A proline on one of the target's helices stands out at this site, surrounded by side chains from a nanobody's CDR1, CDR2 and framework. The target is the periplasmic component of an ABC-type phosphate/phosphonate transport system from Alphaproteobacteria.

Target sequence: MHLVSIAMYVTARPLADATAEFWSFLRHELLQAGLTDLPEKLDQAVPYDEAWLRPDLLLSQTCGYPFATRLRGRVRLVATPVYDHPGCDGPLMRSFVIVRKNSSLRSLEDLRGTMAAINSPDSNSGSNLFRAAVAPLSQGGRFFDRIIETGSHGNSIAAVAEGRADSAAIDCVTYANIRRFDSDHVQEVRIIAETPKGPGLPFITSGDASDDRAFLLRRALRAAIKEPSLAAMRATLGLVDFSVLSEADYEPLLSLAGDALPPLKA

Starting nanobody: EVQLVESGGGLVQPGGSLTLSCAASGSISSFYAMAWYRQAPGKKRELVAGIIDDGGTNYMDSVKGRFTISRDNAKNSVYLQMNSLRAEDTAVYYCAALDDKKVIRLYWGQGTLVTVSS

Co-folded model of the target and the binder:
């Protein structure tokens, strides 16, 4: 039985239902193309980042920074989704830098010496793009006085809304999803800046996948974009297209690795 | 593919001045930010001055009032005017650019040596 795990943006019931409908359609297309041992339901038992390197992986979604770094040469790129939310530019997307609605903080420069929340240190959207946005404003090899790790973009929004952090950088697709489906904390924050653009979260398959498998997966994804009966599913996800990027399109993220940019905190 | 080439380094006496230049092979109007970093022997690389595409500038405390970063989009160049130079300003100076016209990428120049010595 193949492993299928699409979990990166599944933060609310409507998103879970739309993602399940999306997989159900893809499964049908792949069965018609002759693939076998396809699960009826998306996996929910394997942690999403463990699923990325499973030899039985058929399809998952990952973050651009892990893809360019620790997954490099170990997984195969299928396609990059294109979302139509604010902050997206084709397969590229910015993060939103947020503060509490009533904060006196108005610009990236005002964030120096304050407390930031990040979802995780290896997040492109929540950490690397934040580092890139504030790097030219750093002094003495530091920018923030303190960093807290929250574990998710949703938790970062909550931390800012509740005053446990002064700012965070939030994936623009996740921001749009939470604004639409779980808006309590988003109502209490405001956007003060956008980060530089990074690539979207690519869909991947196992590193030993054949060209034929990659082709069939891409064809199924294109069919889902064109299928009229999936229009509501696509609207729920904000999904409008897939772009077939290459590993070379993700390689620029390597330039952000290690000590290339100042750390967020000294 | 962007290349950054620094020039203007050299030997100067304390209290002297130098102007560093960084020429980019492509249009700098598309860059999110450009910056000068420096690295003295045995030390970590540190940000000296930065300039963001909206015109905002930033300087490390020890160079404020002495150094000025500027850019000239027509010449695709960024400059660092260094006045009242001190021995502790001795370092290799690097130009850096953060390009996000497409996928974000950080570019570095090769560096130019500045020596402040009597």
């Amino acid at each position: 039985m193949h492993l299928v795990s699409i979990a990166m943006y599944v933060t609310a019931r409507p998103l879970a239902d739309a993602t399940a409908e999306f997989w159900s359609f893809l499964r049908h297309e792949l069965l018609q193309a002759g693939l076998t041992d396809l699960p009826e339901k998306l996996d929910q038992a394997v942690p999403y980042d463990e699923a990325w390197l499973r030899p039985d992986l058929l399809l998952s979604q990952t973050c651009g920074y892990p893809f360019a770094t620790r997954l490099r040469g170990r997984v195969r790129l299928v396609a990059t989704p294109v979302y139509d939310h604010p902050g997206c530019d084709g397969p590229l997307m910015r993060s939103f830098v947020i503060v509490r609605k009533n904060s006196s903080l108005r610009s990236l420069e005002d964030l120096r010496g304050t407390m930031a929340a990040i979802n995780s240190p290896d997040s492109n959207s929540g950490s690397n793009l934040f580092r890139a946005a504030v790097a030219p404003l750093s002094q003495g090899g530091r920018f923030f006085d303190r960093i807290i790790e929250t574990g998710s973009h949703g938790n970062s929004i909550a931390a800012v809304a509740e005053g446990r952090a002064d700012s965070a950088a939030i994936d623009c697709v996740t921001y749009a999803n939470i604004r639409r489906f779980d808006s309590d904390h988003v109502q209490e924050v405001r956007i003060i800046a956008e980060t530089p653009k990074g690539p979207g979260l690519p869909f991947i398959t196992s590193g030993d996948a054949s060209d034929d498998r990659a082709f069939l997966l891409r064809r199924a994804l294109r069919a889902a974009i064109k299928e009229p009966s999936l229009a509501a599913m696509r609207a729920t996800l904000g999904l409008v297209d897939f772009s077939v990027l290459s590993e070379a399109d993700y390689e620029p993220l390597l330039s952000l690795a290690g000590d290339a940019l100042p750390p967020l905190k000294a | 593919e962007v290349q950054l080439v620094e020039s203007g380094g050299g030997l100067v006496q304390p209290g002297g001045s130098l102007t560093l230049s960084c020429a980019a092979s492509g249009s700098i109007s598309s860059f999110y930010a450009m910056a000068w970093y420096r690295q003295a022997p045995g030390k970590k690389r540190e940000l000296v001055a930065g300039i963001i595409d909206d015109g905002g500038t930033n300087y490390m405390d020890s160079v404020k009032g002495r150094f000025t970063i500027s850019r000239d989009n027509a010449k695709n160049s960024v400059y660092l005017q260094m006045n009242s130079l001190r021995a502790e300003d001795t370092a290799v100076y690097y130009c850096a650019a953060l390009d996000d016209k497409k996928v974000i990428r950080l570019y570095w120049g090769q560096g130019t040596l500045v020596t402040v010595s009597s």

Numbering runs sequentially along each chain, with no antibody scheme. Every structure and every shift in binding here is computed, with no measurement to confirm it.

## Mutant 1: positions 32 and 106

The starting design is the current lead. Its Y32 rests on target A133 and P196, while its L106 lies against A260 and L261 and makes a backbone hydrogen bond to S255. What follows from Y to N at position 32 and L to Y at position 106?

Result: Predicted affinity is far lower, and no reliable pose emerges. Either change could disturb nonpolar packing.

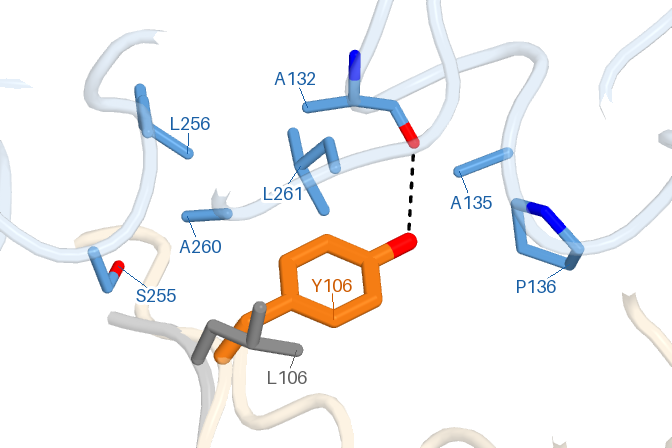
L to Y at position 106, with the old side chain gray, the new one orange and target residues, including S255, A260 and L261, blue. In every panel, a dashed line is a polar contact in that particular model; some don't hold up in repeat predictions, and the text doesn't count them.

## Mutant 2: positions 105 and 106

Next to binder L106, R105 leans on target P252. How do R to K at position 105 and L to T at position 106 fare?

Result: The pair is expected to hurt badly, leaving the binding geometry uncertain. Threonine may be too short and polar to replace leucine, though lysine may share the blame.

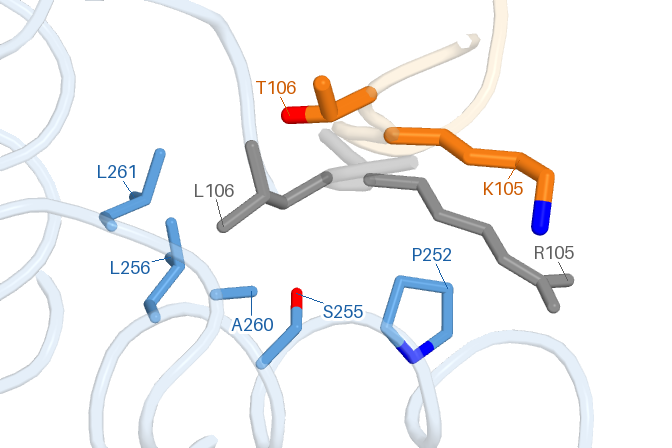
R to K at position 105 and L to T at position 106, near target P252, S255 and L261.

## Mutant 3: positions 58 and 103

Binder N58 hydrogen-bonds to target R112, Q139 and the backbone of P136 through S138. Binder V103 touches P199, P252 and L253. What about N to S at position 58 with V to I at position 103?

Result: This mutant is predicted to bind more tightly and becomes the current lead. S58 keeps bonds to R112 and the L137 backbone, I103 trades P252 for L92, and binder Y32 gains a bond to the A133 backbone. Either change could be responsible, but losing hydrogen bonds need not be costly.

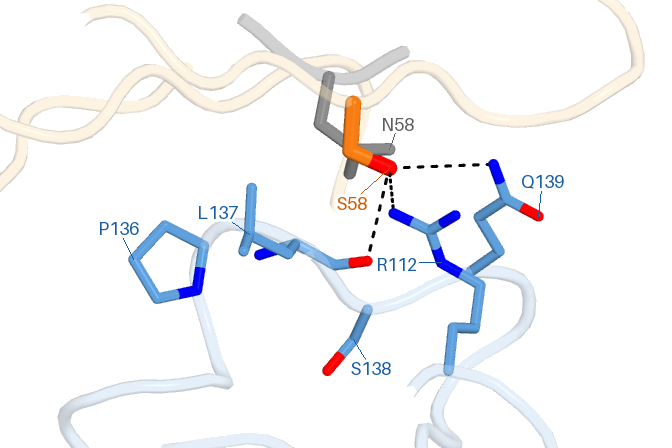
N to S at position 58, beside target R112, L137 and Q139.

## Mutant 4: positions 102 and 106

Binder K102 only grazes target L92 and K197, while binder L106 rests on S255, A260 and L261. What comes of K to R at position 102 and L to K at position 106?

Result: The predicted effect is strongly negative, without a dependable pose. Every replacement of L106 has accompanied a large loss, suggesting that its nonpolar patch suits leucine, although none was made alone.

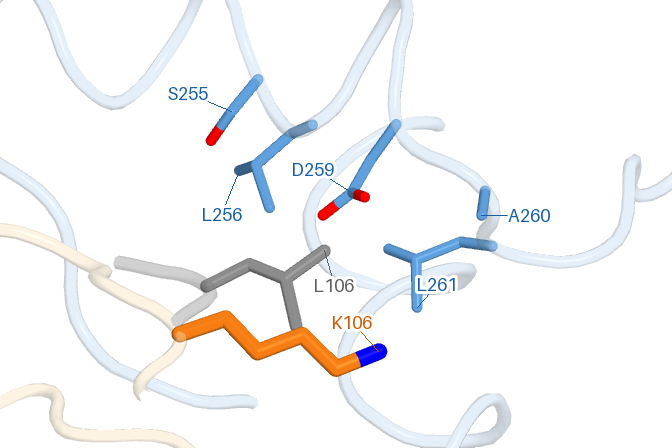
L to K at position 106, near target S255, A260 and L261.

## Mutant 5: positions 50 and 102

Binder G50 just brushes target P136, and binder K102 is similarly peripheral. What happens with G to M at position 50 and K to Y at position 102?

Result: Predicted affinity falls sharply. No trustworthy pose shows why, but methionine may need room that only glycine leaves free.

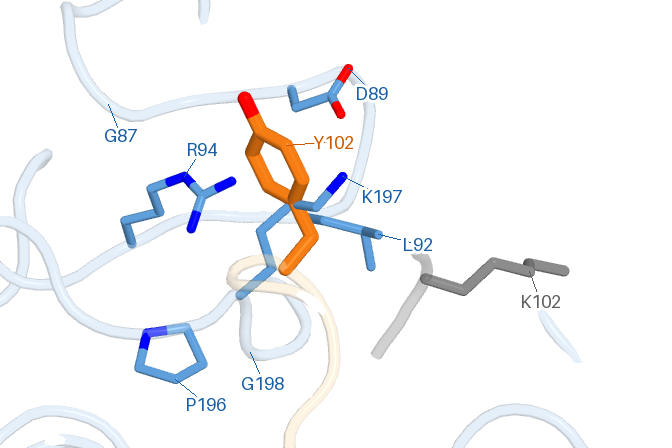
K to Y at position 102, overlaid on the current lead's pose near target L92, R94 and K197.

## Mutant 6: positions 100 and 102

Binder D100 forms a salt bridge with target R94, touches P196 and hydrogen-bonds to the K197 backbone. What do D to V at position 100 and K to P at the lightly engaged position 102 do?

Result: The mutant is predicted to bind far more weakly and cannot be placed with confidence. Valine cannot form the salt bridge, and proline may distort CDR3.

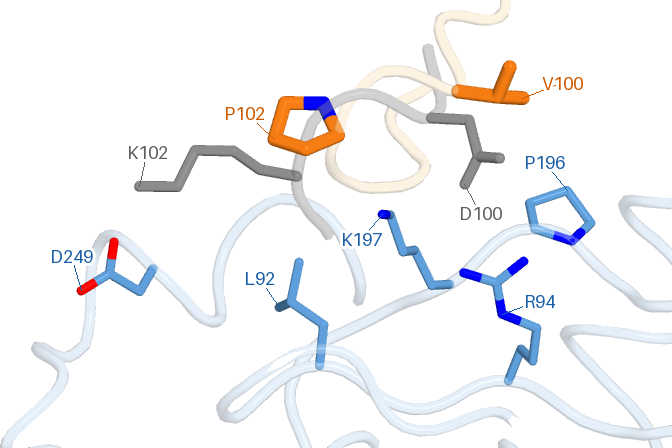
D to V at position 100 and K to P at position 102, near target R94, P196 and K197.

## Mutant 7: position 101

Binder K101 hydrogen-bonds to target K197 through its own backbone. Does K to S at position 101 matter?

Result: The change is expected to help and joins the current lead. The backbone bond persists, so the contacts do not explain the gain. Less positive charge near target K197 is one possibility.

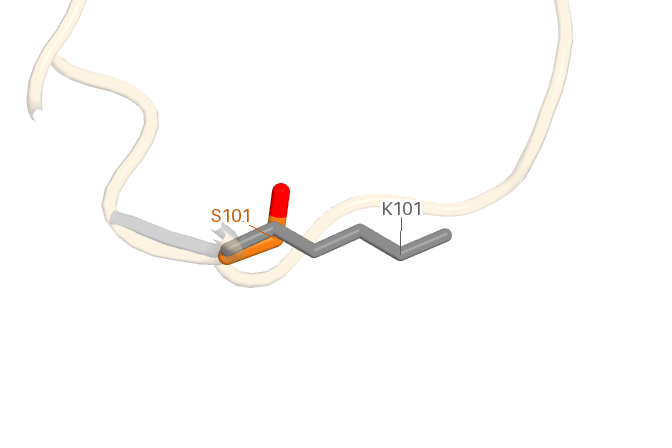
K to S at position 101, with no target residue close enough to draw.

## Mutant 8: positions 57 and 105

Binder T57 skims target E109 and L137, and binder R105 contacts P252. Where do T to V at position 57 and R to N at position 105 take us?

Result: Predicted affinity is much lower. V57 makes no lasting contact and N105 still meets P252, but binder L106 loses its packing against S255. A shift in CDR3 may contribute.

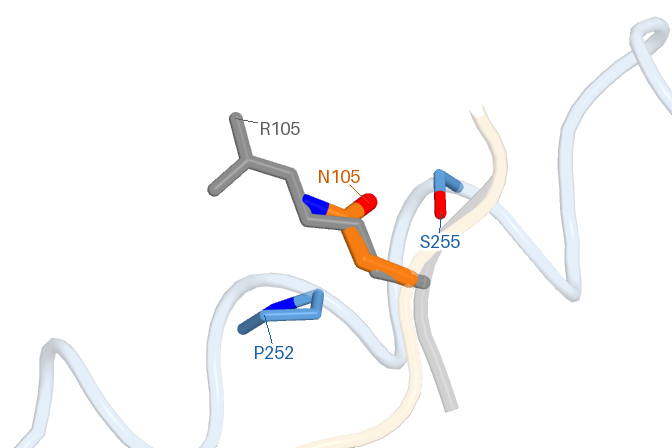
R to N at position 105, beside target P252 and S255.

## Mutant 9: position 100

Binder D100 still pairs with target R94 and bonds to the K197 backbone. What does D to Y at position 100 do alone?

Result: The predicted effect is severely negative, and the pose is unresolved. Together with the valine mutant, this suggests that a small, negatively charged side chain suits the spot beside R94.

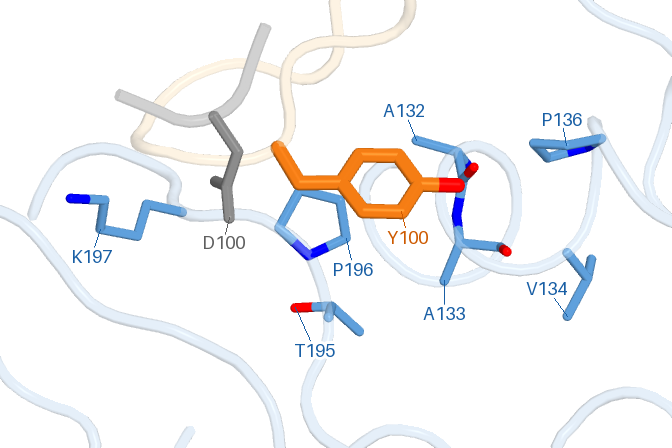
D to Y at position 100, overlaid on the current lead's pose near target A133, P196 and K197.

## Mutant 10: positions 32 and 59

Binder Y32 touches target P196 and bonds to the A133 backbone, while the backbone of binder Y59 bonds to Q139. How about Y to W at position 32 with Y to N at position 59?

Result: This pair is predicted to bind more weakly. N59 keeps the backbone bond. W32 additionally reaches L108 and T195 but loses the A133 bond, and binder L98 and L106 lose some packing. The larger ring may unsettle the fit, though its effect is not isolated.

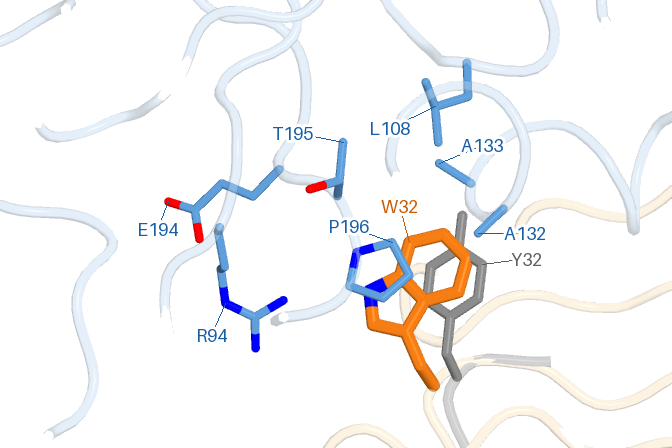
Y to W at position 32, among target L108, A133, T195 and P196.

## Mutant 11: position 58

Binder S58 bonds to target R112 and the L137 backbone. What would you expect from S to Q at position 58?

Result: It is expected to hurt greatly. Q58 keeps the R112 bond but loses the one to L137, and binder Y32, I52 and L98 shift or lose contacts. The longer side chain probably nudges the nanobody out of position.

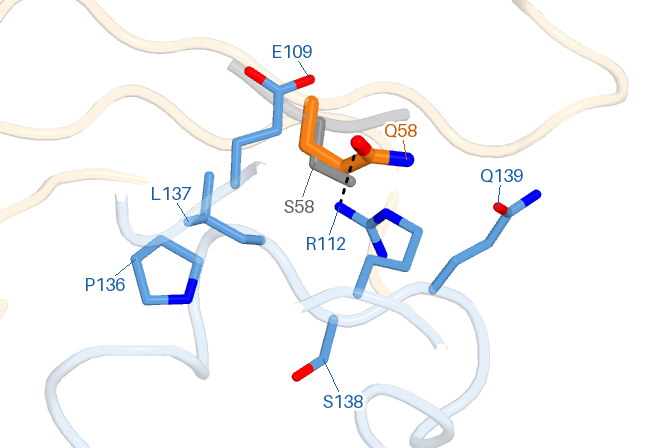
S to Q at position 58, beside target R112 and L137.

## Mutant 12: positions 52 and 58

Binder I52 sits against target P136 and L137, and binder S58 bonds to R112 and L137. What follows I to L at position 52 and S to M at position 58?

Result: Predicted affinity drops steeply. L52 loses steady contact, and M58 touches L137 and Q139 without serine's hydrogen bonds. Both lost packing and added bulk may count.

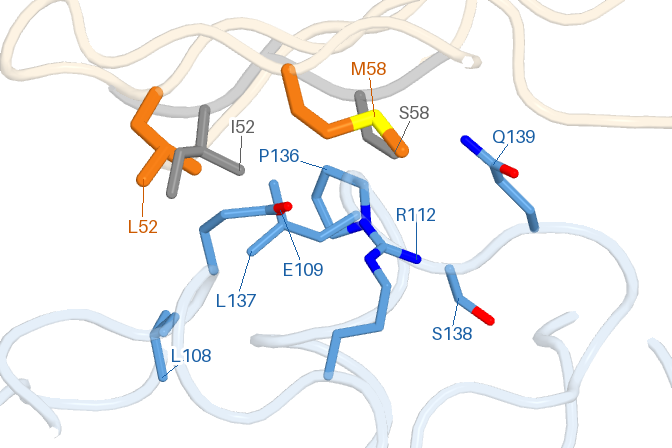
I to L at position 52 and S to M at position 58, near target P136, L137 and Q139.

## Mutant 13: positions 54 and 103

Binder D54 lies near target E109, also negative, and binder I103 touches L92, P199 and L253. What of D to S at position 54 with I to V at position 103?

Result: The predicted effect is positive, and both changes enter the current lead. S54 has no stable contact, and V103 returns to P252. Binder G56 gains a backbone bond to E109, while binder I104 loses touch with L256. Relief of charge repulsion is a plausible cause.

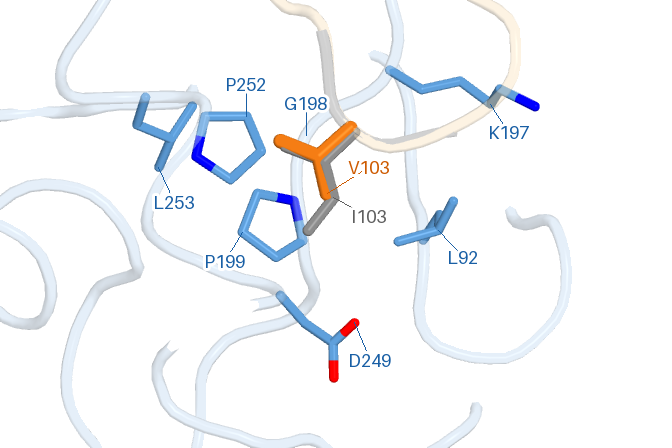
I to V at position 103, among target L92, P199, P252 and L253.

## Mutant 14: positions 31 and 58

Binder F31 has no steady partner, while binder S58 now bonds to target R112 and the backbones of L137 and S138. How do F to L at position 31 and S to G at position 58 fare?

Result: Predicted affinity is higher, and both changes are kept. L31 remains unengaged and G58 makes only glancing contact, but the binder's T57 backbone now bonds to R112, and its D61 to Q139. Removing the side chain may let neighboring residues settle against the target.

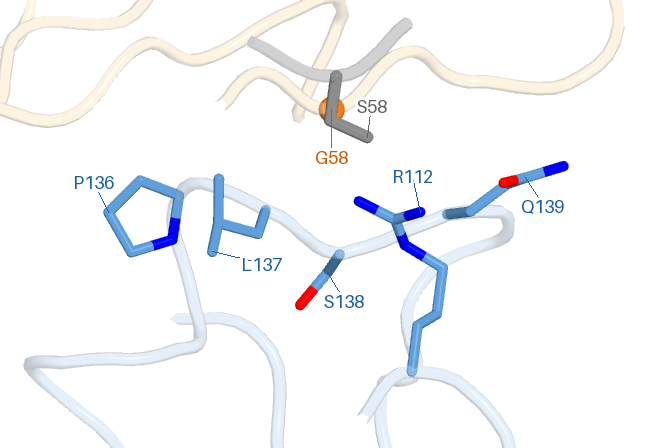
S to G at position 58, near target R112, L137 and Q139.

## The best design

Mutant 14 ranks highest and is predicted to bind far more tightly than the start. It carries F to L at position 31, D to S at position 54, N to G at position 58 and K to S at position 101.

Final sequence: EVQLVESGGGLVQPGGSLTLSCAASGSISSLYAMAWYRQAPGKKRELVAGIIDSGGTGYMDSVKGRFTISRDNAKNSVYLQMNSLRAEDTAVYYCAALDDSKVIRLYWGQGTLVTVSS

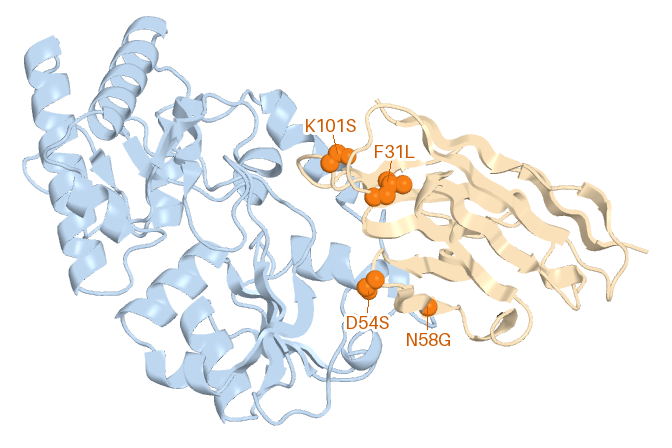
The final complex, with the target pale blue, the binder pale orange and side chains that differ from the start as orange spheres.

## What does this target want?

The predictions favor nonpolar packing around target P136, supplied by binder A33, L47, I52 and L98, with tyrosine at position 32 bonding to target A133. In CDR3 they favor aspartate at 100 facing target R94, backbone hydrogen bonds to target K197, valine or isoleucine at 103 against target P199 and L253, and leucine at 106 against target A260 and L261.

They also favor serine at binder position 101 and, on evidence from paired changes, glycine or serine at 58 and a neutral residue at 54. They argue against long side chains at 58 and replacing D100, and less directly against replacing Y32, K102, R105 or L106.